# Single swaps on a nanobody against a RanBP2-type domain-containing protein

The target is a RanBP2-type domain-containing protein from Halobacteriales, possibly one domain of a longer chain.

Target sequence: MARVEIDAHDSDDRWRWVCPNGHCSWEPTNHHFWCRQCASSHADVDPEFSELVDATTRESYARDEVKIKDYRRKTA
Starting nanobody: QVQLVESGGGLVQAGGSLRLSCAASGSISNIKASGWYRQAPGKQRELVATIFSSGRTEYADSVKGRFTISRDNAKNTVYLQMNSLKPEDTAVYYCRHDTLDGDPVTHYWGQGTQVTVSS

Here is the predicted structure of the unmutated complex.
């Protein structure tokens, strides 16, 4: 059951939700999240992460607690 | 170099009111939200109220209907009007600006102002 609904077109939601390293450049996967900024890092940073962080409260949510409204994943 | 300075704290009896102000000493670009946080002794710092650049506001359930966050964009000043104060509101109150100057999101904190509500 979703505890958080994120609107991909909302100006506040586009920055508010972040990866554990504070990046707002992430996308959902089937069971996790994936952060583009972490993926471009040379450090031993795993771009896949399991919990999305609310930058305002610092609360975190698992993938199954998050619903992304109006998200459309592009097909290859 | 930006410094955030809170003012307006103090000692007040239960049922009273206080108005907190948060001023920045320099310019801050790309503010996405501004907020008030509080920390009581032995507790984690918690969000009290947020005002987003869109103008939308959010409040902790414990303060809804009693506290109002507002902003003066011309002065980069954020306010917290606190009414019907309770002893449970006693804490150090911090203001914060959330900025996005690239990735990641950056937080600028104030030094805090004490609010004490006596019964």

Every structure and every outcome below was computed by a structure prediction model, not measured; residues are numbered sequentially along each chain shown.

1. What happens when a residue with no steady contact gains a charge? Thr106 sits in CDR3 of the binder, next to residues that do meet the target, but touches nothing there consistently itself. The swap is T106D, which replaces a small neutral side chain with a negatively charged one. Prediction: the variant scores below the running best, which remains the starting design. The model offers no trustworthy placement for Asp106, so there are no new contacts to read. The old contacts don't explain the drop; one possibility is that another negative charge unsettles a loop that already holds several acids.

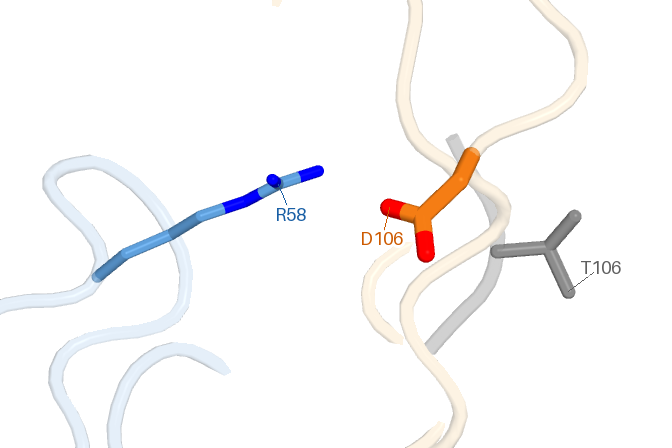
T106D, laid onto the earlier design's pose, with the old side chain in gray, the new one in orange and the target's Arg58 in blue. Only one of the repeated predictions is pictured each time, with dashes for its possible hydrogen bonds; only those that persist from model to model count as bonds in the text.

2. Does the CDR3 residue facing the target's Trp15 need its charge? Asp98 of the binder packs against that large aromatic ring, and the model shows no salt bridge or hydrogen bond for it. The swap is D98L, trading a short acid for a greasy side chain. Prediction: the variant scores level with the running best, so the starting design stays in place. Leu98 keeps the contact with Trp15 and adds one with the target's Thr56. Leucine probably suits the aromatic surface, but the extra contact brings no visible gain.

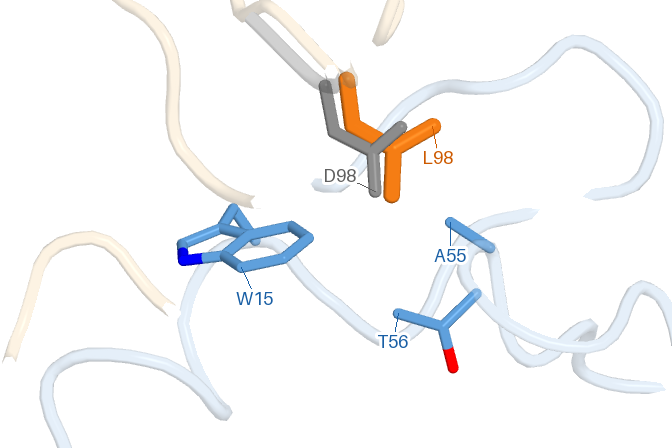
D98L beside the target's Trp15, Ala55 and Thr56.

3. Can a small polar residue in CDR2 give way to an acid? Ser54 of the binder hydrogen-bonds to the target's Asp12. The swap is S54D, which adds a negative charge at that point. Prediction: this variant scores far below the running best, and the starting design is kept. No reliable position emerges for Asp54, so its contacts can't be described. The likely reason is charge: an acid placed where serine met Asp12 should be repelled by it.

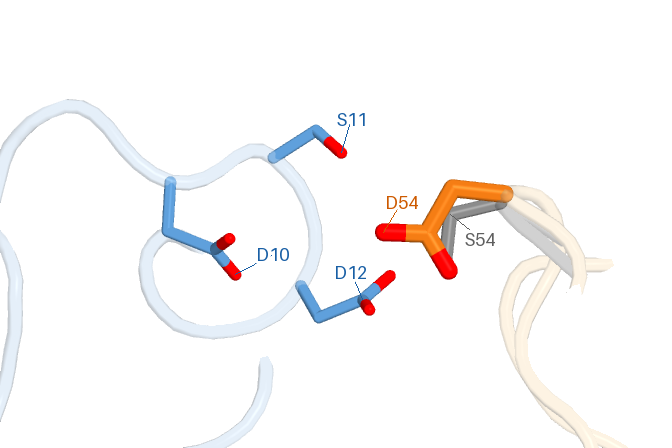
S54D, laid onto the earlier design's pose, near the target's Asp10, Ser11 and Asp12.

4. Would an aromatic ring serve better than a lysine against a tryptophan? Lys32, in the binder's CDR1, packs against the target's Trp15. The swap is K32F, which removes a long, positively charged chain and puts a flat, greasy ring in its place. Prediction: far below the running best is where this variant scores, and the starting design carries on. The model doesn't settle on a dependable pose for Phe32. The old contact alone doesn't explain so large a fall, since aromatic residues often pair well; losing the positive charge may matter.

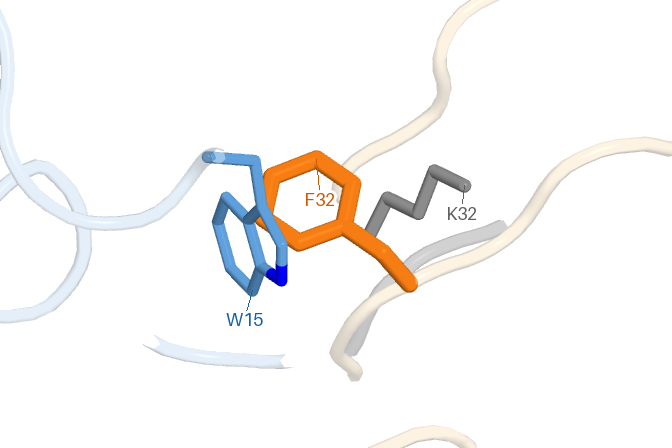
K32F, laid onto the earlier design's pose, beside the target's Trp15.

5. Does a single added hydroxyl matter on a buried-looking ring? Phe52 in CDR2 of the binder packs against four target residues: Asp12, Trp15, Arg16 and Thr56. The swap is F52Y, which keeps the aromatic ring and adds a polar group at its tip. Prediction: the variant scores below the running best, leaving the starting design unchanged. Where Tyr52 would rest is uncertain, so none of the four contacts can be confirmed for it. A plausible reading is that the added polar group fits poorly where a purely greasy ring was packed.

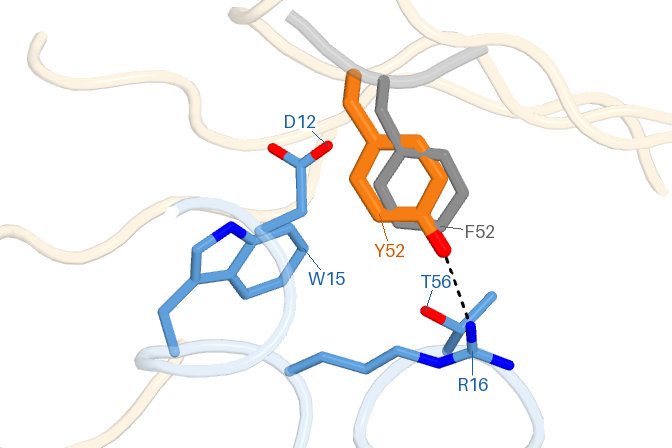
F52Y among the target's Asp12, Trp15, Arg16 and Thr56.

6. Can a residue at the edge of the contact be made larger and greasier? His107, near the end of the binder's CDR3, makes only fleeting contact with the target's Ala55. The swap is H107F, which exchanges one ring for another but gives up the histidine's polar nitrogens. Prediction: below the running best again, so the starting design is retained. Phe107 has no pose firm enough to interpret. With so slight a contact to begin with, the structure explains little; the lost polarity is one candidate.

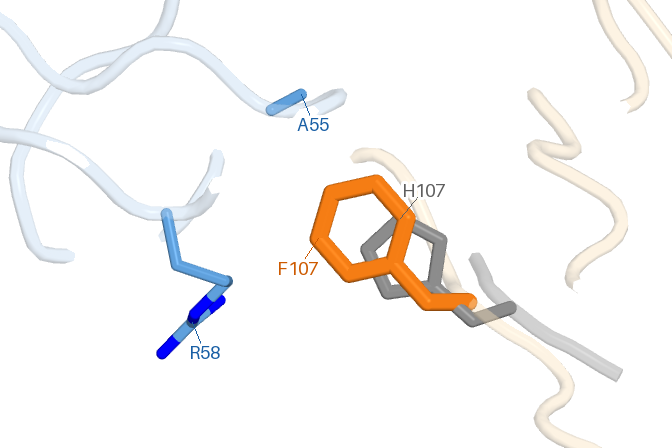
H107F near the target's Ala55 and Arg58.

7. How much does an arginine matter when it has both a partner and a rival? Arg56 in CDR2 of the binder forms a salt bridge with the target's Asp12, yet it also lies close to the target's Arg16, which carries the same charge. The swap is R56L, which removes the attraction and the repulsion together. Prediction: the variant scores below the running best, and the starting design stands. Leu56 isn't placed with any confidence. Leucine can't form a salt bridge with Asp12, and that loss probably outweighs the relief from Arg16.

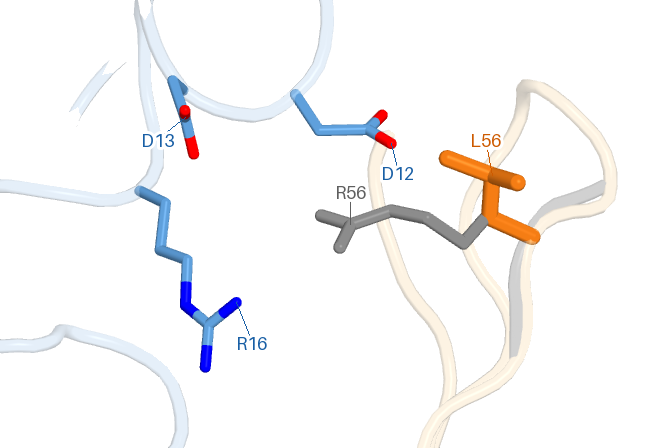
R56L, laid onto the earlier design's pose, near the target's Asp12, Asp13 and Arg16.

8. If the serine in CDR2 is replaced by something large and aromatic, does the surface accept it? In the running best, Ser54 of the binder still hydrogen-bonds to the target's Asp12. The swap is S54F, a big step up in size and a complete loss of side-chain polarity. Prediction: the variant falls far below the running best in score, so nothing changes in the design carried forward. The model can't fix Phe54 in a believable position. Phenylalanine can't replace the hydrogen bond to Asp12, and its bulk may not fit either.

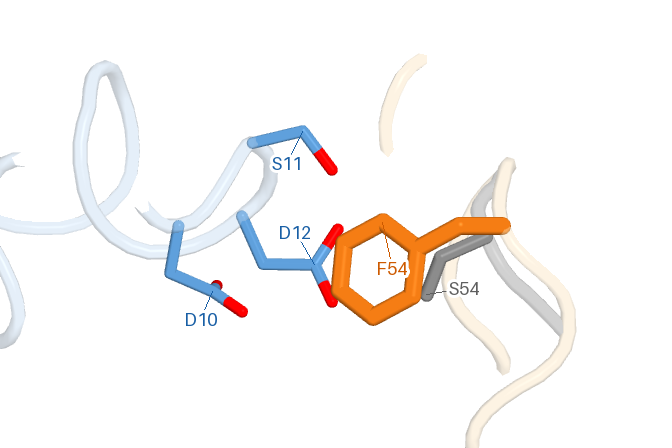
S54F, laid onto the earlier design's pose, near the target's Asp10, Ser11 and Asp12.

9. Is shape enough, or must the side chain also be greasy? Val105 in the binder's CDR3 packs against the target's Trp15, while its backbone hydrogen-bonds with the backbone of the target's Gly22. The swap is V105T, nearly the same in size but with a hydroxyl in place of a methyl group. Prediction: the variant scores far below the running best, and the starting design is kept. No confident arrangement is available for Thr105. Since the two side chains are so alike in size, the added polarity against Trp15 is the likeliest culprit.

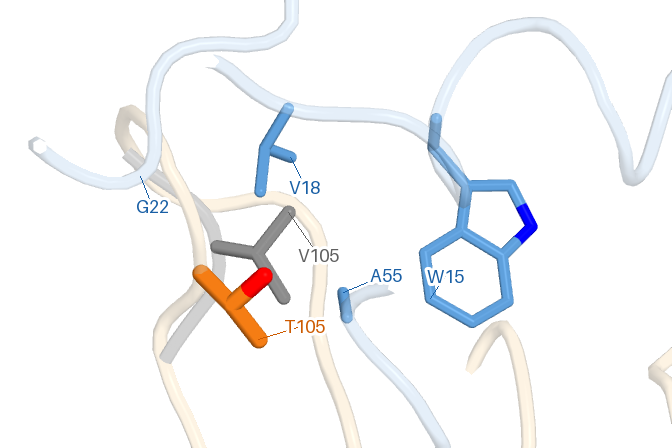
V105T, laid onto the earlier design's pose, near the target's Trp15, Val18, Gly22 and Ala55.

10. What is left if the CDR2 ring is removed altogether? Phe52 of the binder touches the target's Asp12, Trp15, Arg16 and Thr56. The swap is F52G, which leaves no side chain beyond a hydrogen. Prediction: the running best holds, because this variant scores below it. The model is unsure how the altered loop would sit, so no new contacts can be named. Glycine has nothing with which to cover those four residues, and the loss of greasy surface is the simplest explanation.

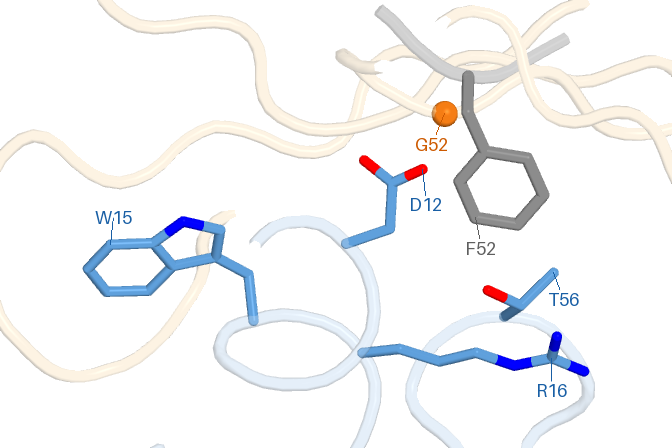
F52G among the target's Asp12, Trp15, Arg16 and Thr56.

11. Can an aromatic side chain stand in for an acid beside an arginine? Glu58, in the binder's CDR2, forms a salt bridge with the target's Arg16. The swap is E58Y, which gives up the negative charge for a large ring with a polar tip. Prediction: the variant comes out below the running best in score, and the starting design goes forward. Tyr58 has no clear placement in the model. Tyrosine is neutral, so it can't restore the salt bridge, which is probably what costs it.

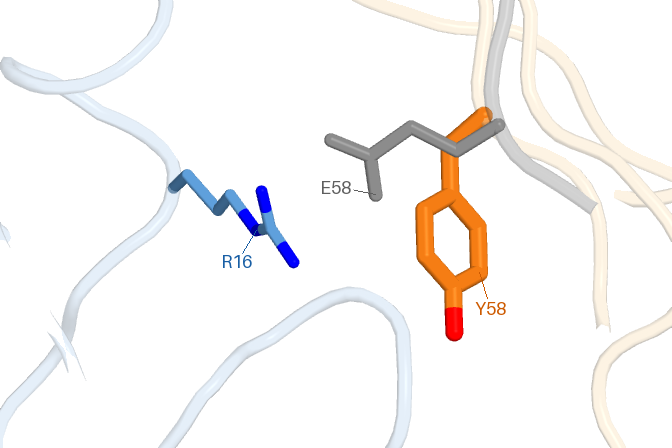
E58Y beside the target's Arg16.

12. Does one more carbon in an acidic side chain make a difference? Asp98 in the binder's CDR3 packs against the target's Trp15. The swap is D98E, which preserves the negative charge but makes the side chain longer. Prediction: this variant scores far below the running best, so Asp98 stays. The model has no dependable pose for Glu98. Leucine held level here, so the site doesn't demand an acid; a longer charged chain may simply be awkward against the aromatic ring.

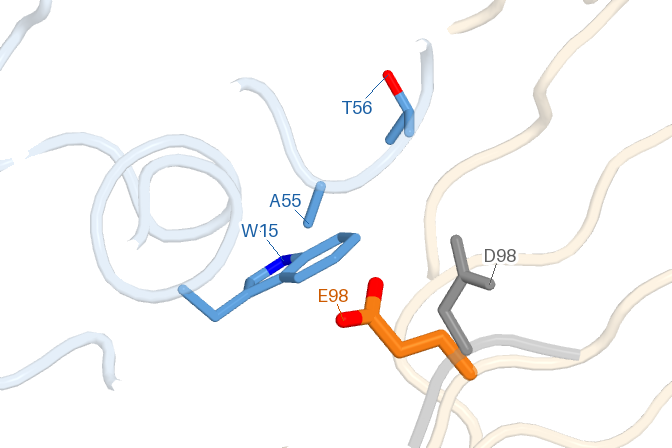
D98E, laid onto the earlier design's pose, near the target's Trp15, Ala55 and Thr56.

13. Could a larger aromatic side chain cover more of the tryptophan? Val105 of the binder packs against the target's Trp15 and shares a backbone-to-backbone hydrogen bond with Gly22. The swap is V105Y, which is much bulkier and carries a hydroxyl. Prediction: scoring far below the running best, the variant is set aside and the starting design continues. Tyr105 can't be located with confidence. Tyrosine may be too large for a site that held compact valine, while its polar group recalls the problem suspected with threonine.

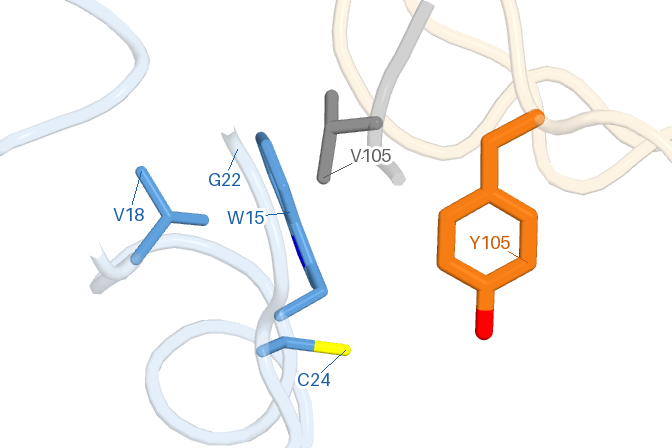
V105Y, laid onto the earlier design's pose, near the target's Trp15, Val18, Gly22 and Cys24.

14. Would a small polar residue do where the CDR2 arginine sits? Arg56 of the binder bridges to the target's Asp12 and lies near Arg16, whose charge is like its own. The swap is R56S, which shortens the side chain sharply and removes its charge. Prediction: the variant scores below the running best, which is still the starting design. Ser56 is left without a reliable pose. Like leucine, serine lacks the positive charge needed for the salt bridge with Asp12, so the same loss probably applies.

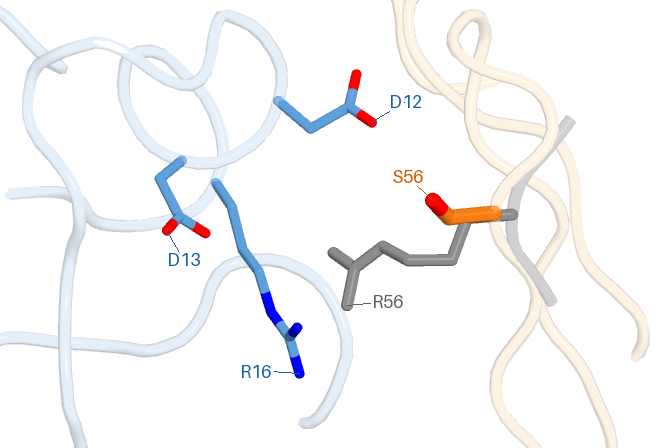
R56S near the target's Asp12, Asp13 and Arg16.

15. Does the CDR3 loop benefit from its proline? Pro104 of the binder packs against the target's Gly22 and His23. The swap is P104L, which replaces a rigid ring with a flexible greasy chain. Prediction: the variant scores far above the running best and takes its place, so Leu104 is carried forward. Leu104 keeps both contacts. Around it, the binder's Leu100 moves from the target's Cys24 to Trp15, and Asp103 gains a backbone-to-backbone hydrogen bond with Cys24 and packs against Ser25, while its side chain loses the bond to the Cys24 backbone. Leucine's greater flexibility may let the loop settle better.

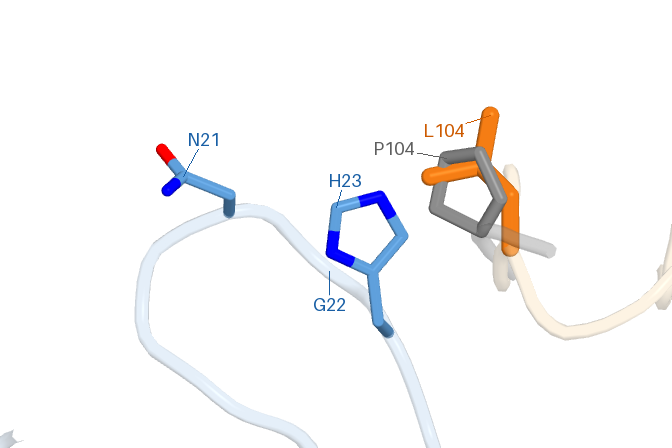
P104L beside the target's Asn21, Gly22 and His23.

16. What if the charge beside the target's arginine is reversed? With Leu104 now in the running best, Glu58 in the binder's CDR2 still forms its salt bridge with the target's Arg16. The swap is E58R, from negative to positive. Prediction: the variant scores far below the running best, which keeps Glu58. There is no convincing pose for Arg58 of the binder. Two positive charges repel, so the swap probably turns an attraction into a clash of charge.

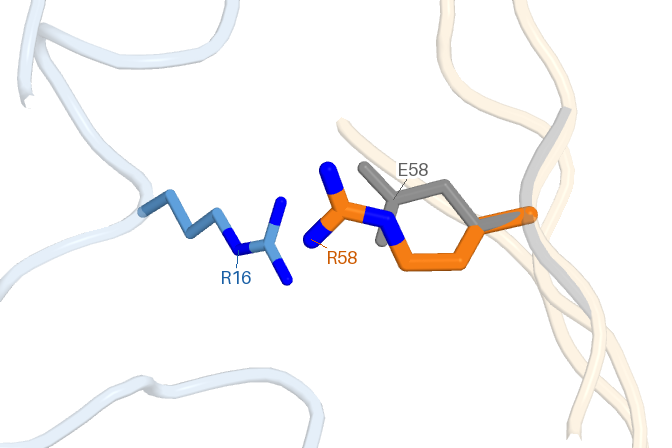
E58R, laid onto the earlier design's pose, beside the target's Arg16.

17. Can a long polar side chain replace arginine if it has no charge? Arg56 of the binder holds its salt bridge with the target's Asp12, with Arg16 close by. The swap is R56Q, which keeps some reach and the ability to hydrogen-bond. Prediction: far below the running best in score, the variant is dropped. The model leaves Gln56 without a trustworthy position. Glutamine is neutral, so the salt bridge goes, as it does with leucine and serine; why the fall is larger here is not explained by the contacts.

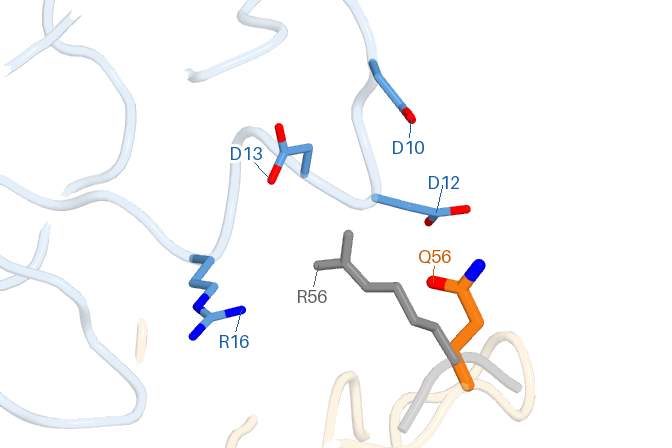
R56Q near the target's Asp10, Asp12, Asp13 and Arg16.

18. Would a greasy, branched side chain work at the CDR2 serine? Ser54 of the binder hydrogen-bonds to the target's Asp12. The swap is S54I, larger and wholly non-polar. Prediction: the variant scores far below the running best, and Ser54 remains. This time the new residue can be placed: Ile54 packs against Asp12. Nearby, though, the binder's Phe52 loses its contact with Asp12, and Arg56 loses its salt bridge there. Isoleucine can't form the serine's hydrogen bond, and its bulk may push the neighbors away from the acid.

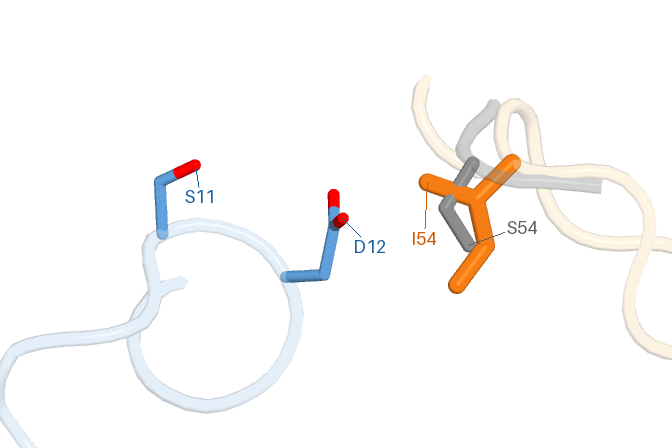
S54I beside the target's Ser11 and Asp12.

19. Can lengthening an acid matter when it touches nothing? Asp101 in the binder's CDR3 has no steady contact with the target. The swap is D101E, which keeps the charge and adds one carbon. Prediction: the variant scores above the running best and replaces it, so Glu101 joins Leu104. Glu101 makes no steady contact either, and the only listed change is a loss, as the binder's Asp103 no longer packs against the target's Gln37. The contacts therefore don't explain the gain; an effect on the loop's own shape is possible.

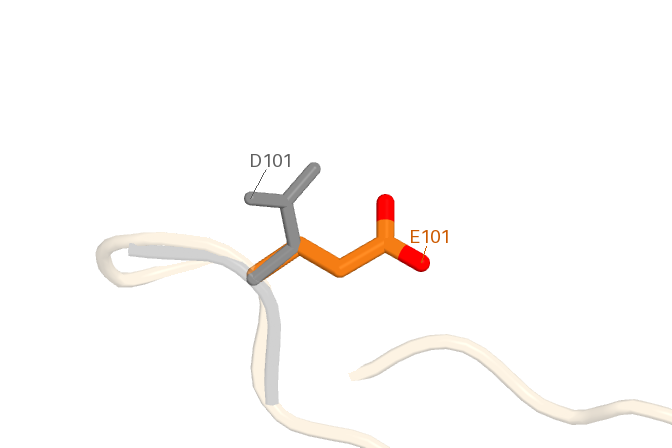
D101E in the binder's CDR3, with no target residue close enough to be drawn.

The overall best is this last design, the starting nanobody with P104L and D101E. It scores far above the start, and the model is moderately confident in its interface.

Final design: QVQLVESGGGLVQAGGSLRLSCAASGSISNIKASGWYRQAPGKQRELVATIFSSGRTEYADSVKGRFTISRDNAKNTVYLQMNSLKPEDTAVYYCRHDTLEGDLVTHYWGQGTQVTVSS

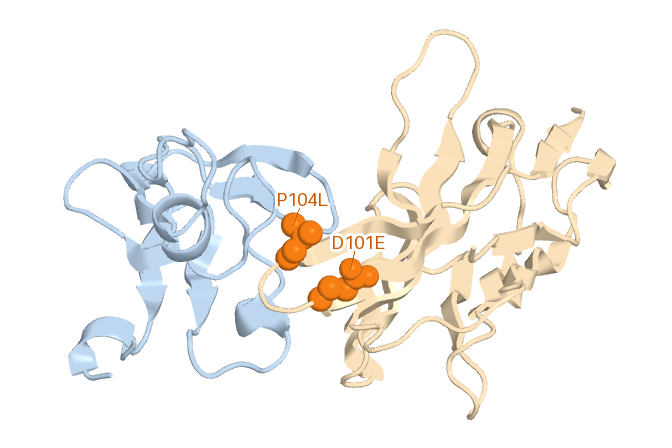
The whole final complex, with the target in pale blue, the binder in pale orange and the side chains that differ from the start as orange spheres.

What this target wants from a binder

The predictions favor a binder that covers the target's Trp15 and answers the charges around it. In CDR2, position 52 favors a plain phenylalanine, since both tyrosine and glycine score lower. Position 54 favors a small polar serine next to Asp12; an acid, a large ring and a branched greasy chain all fall far below. Position 56 favors arginine, which in the final model bridges to Asp10 and Asp12, and every neutral replacement tried scores lower. Position 58 favors glutamate, opposite Arg16; a neutral ring does worse, and a positive charge does far worse.

In CDR3, position 105 favors compact, greasy valine against Trp15, not threonine or tyrosine. Position 104 favors leucine over proline, beside Gly22 and His23. Position 98 accepts aspartate or leucine equally but not glutamate. Glutamate at 101 helps for reasons the contacts don't show. In the final model, Asp103 also forms a salt bridge with Arg36, though no swap tests it.

Lysine at 32, threonine at 106 and histidine at 107 are each best left alone on present evidence, but only one replacement was tried at each, and the reasons are unclear. The main things to avoid are negative charge beside Asp12, positive charge beside Arg16, and bulk or added polarity where a snug greasy contact already exists.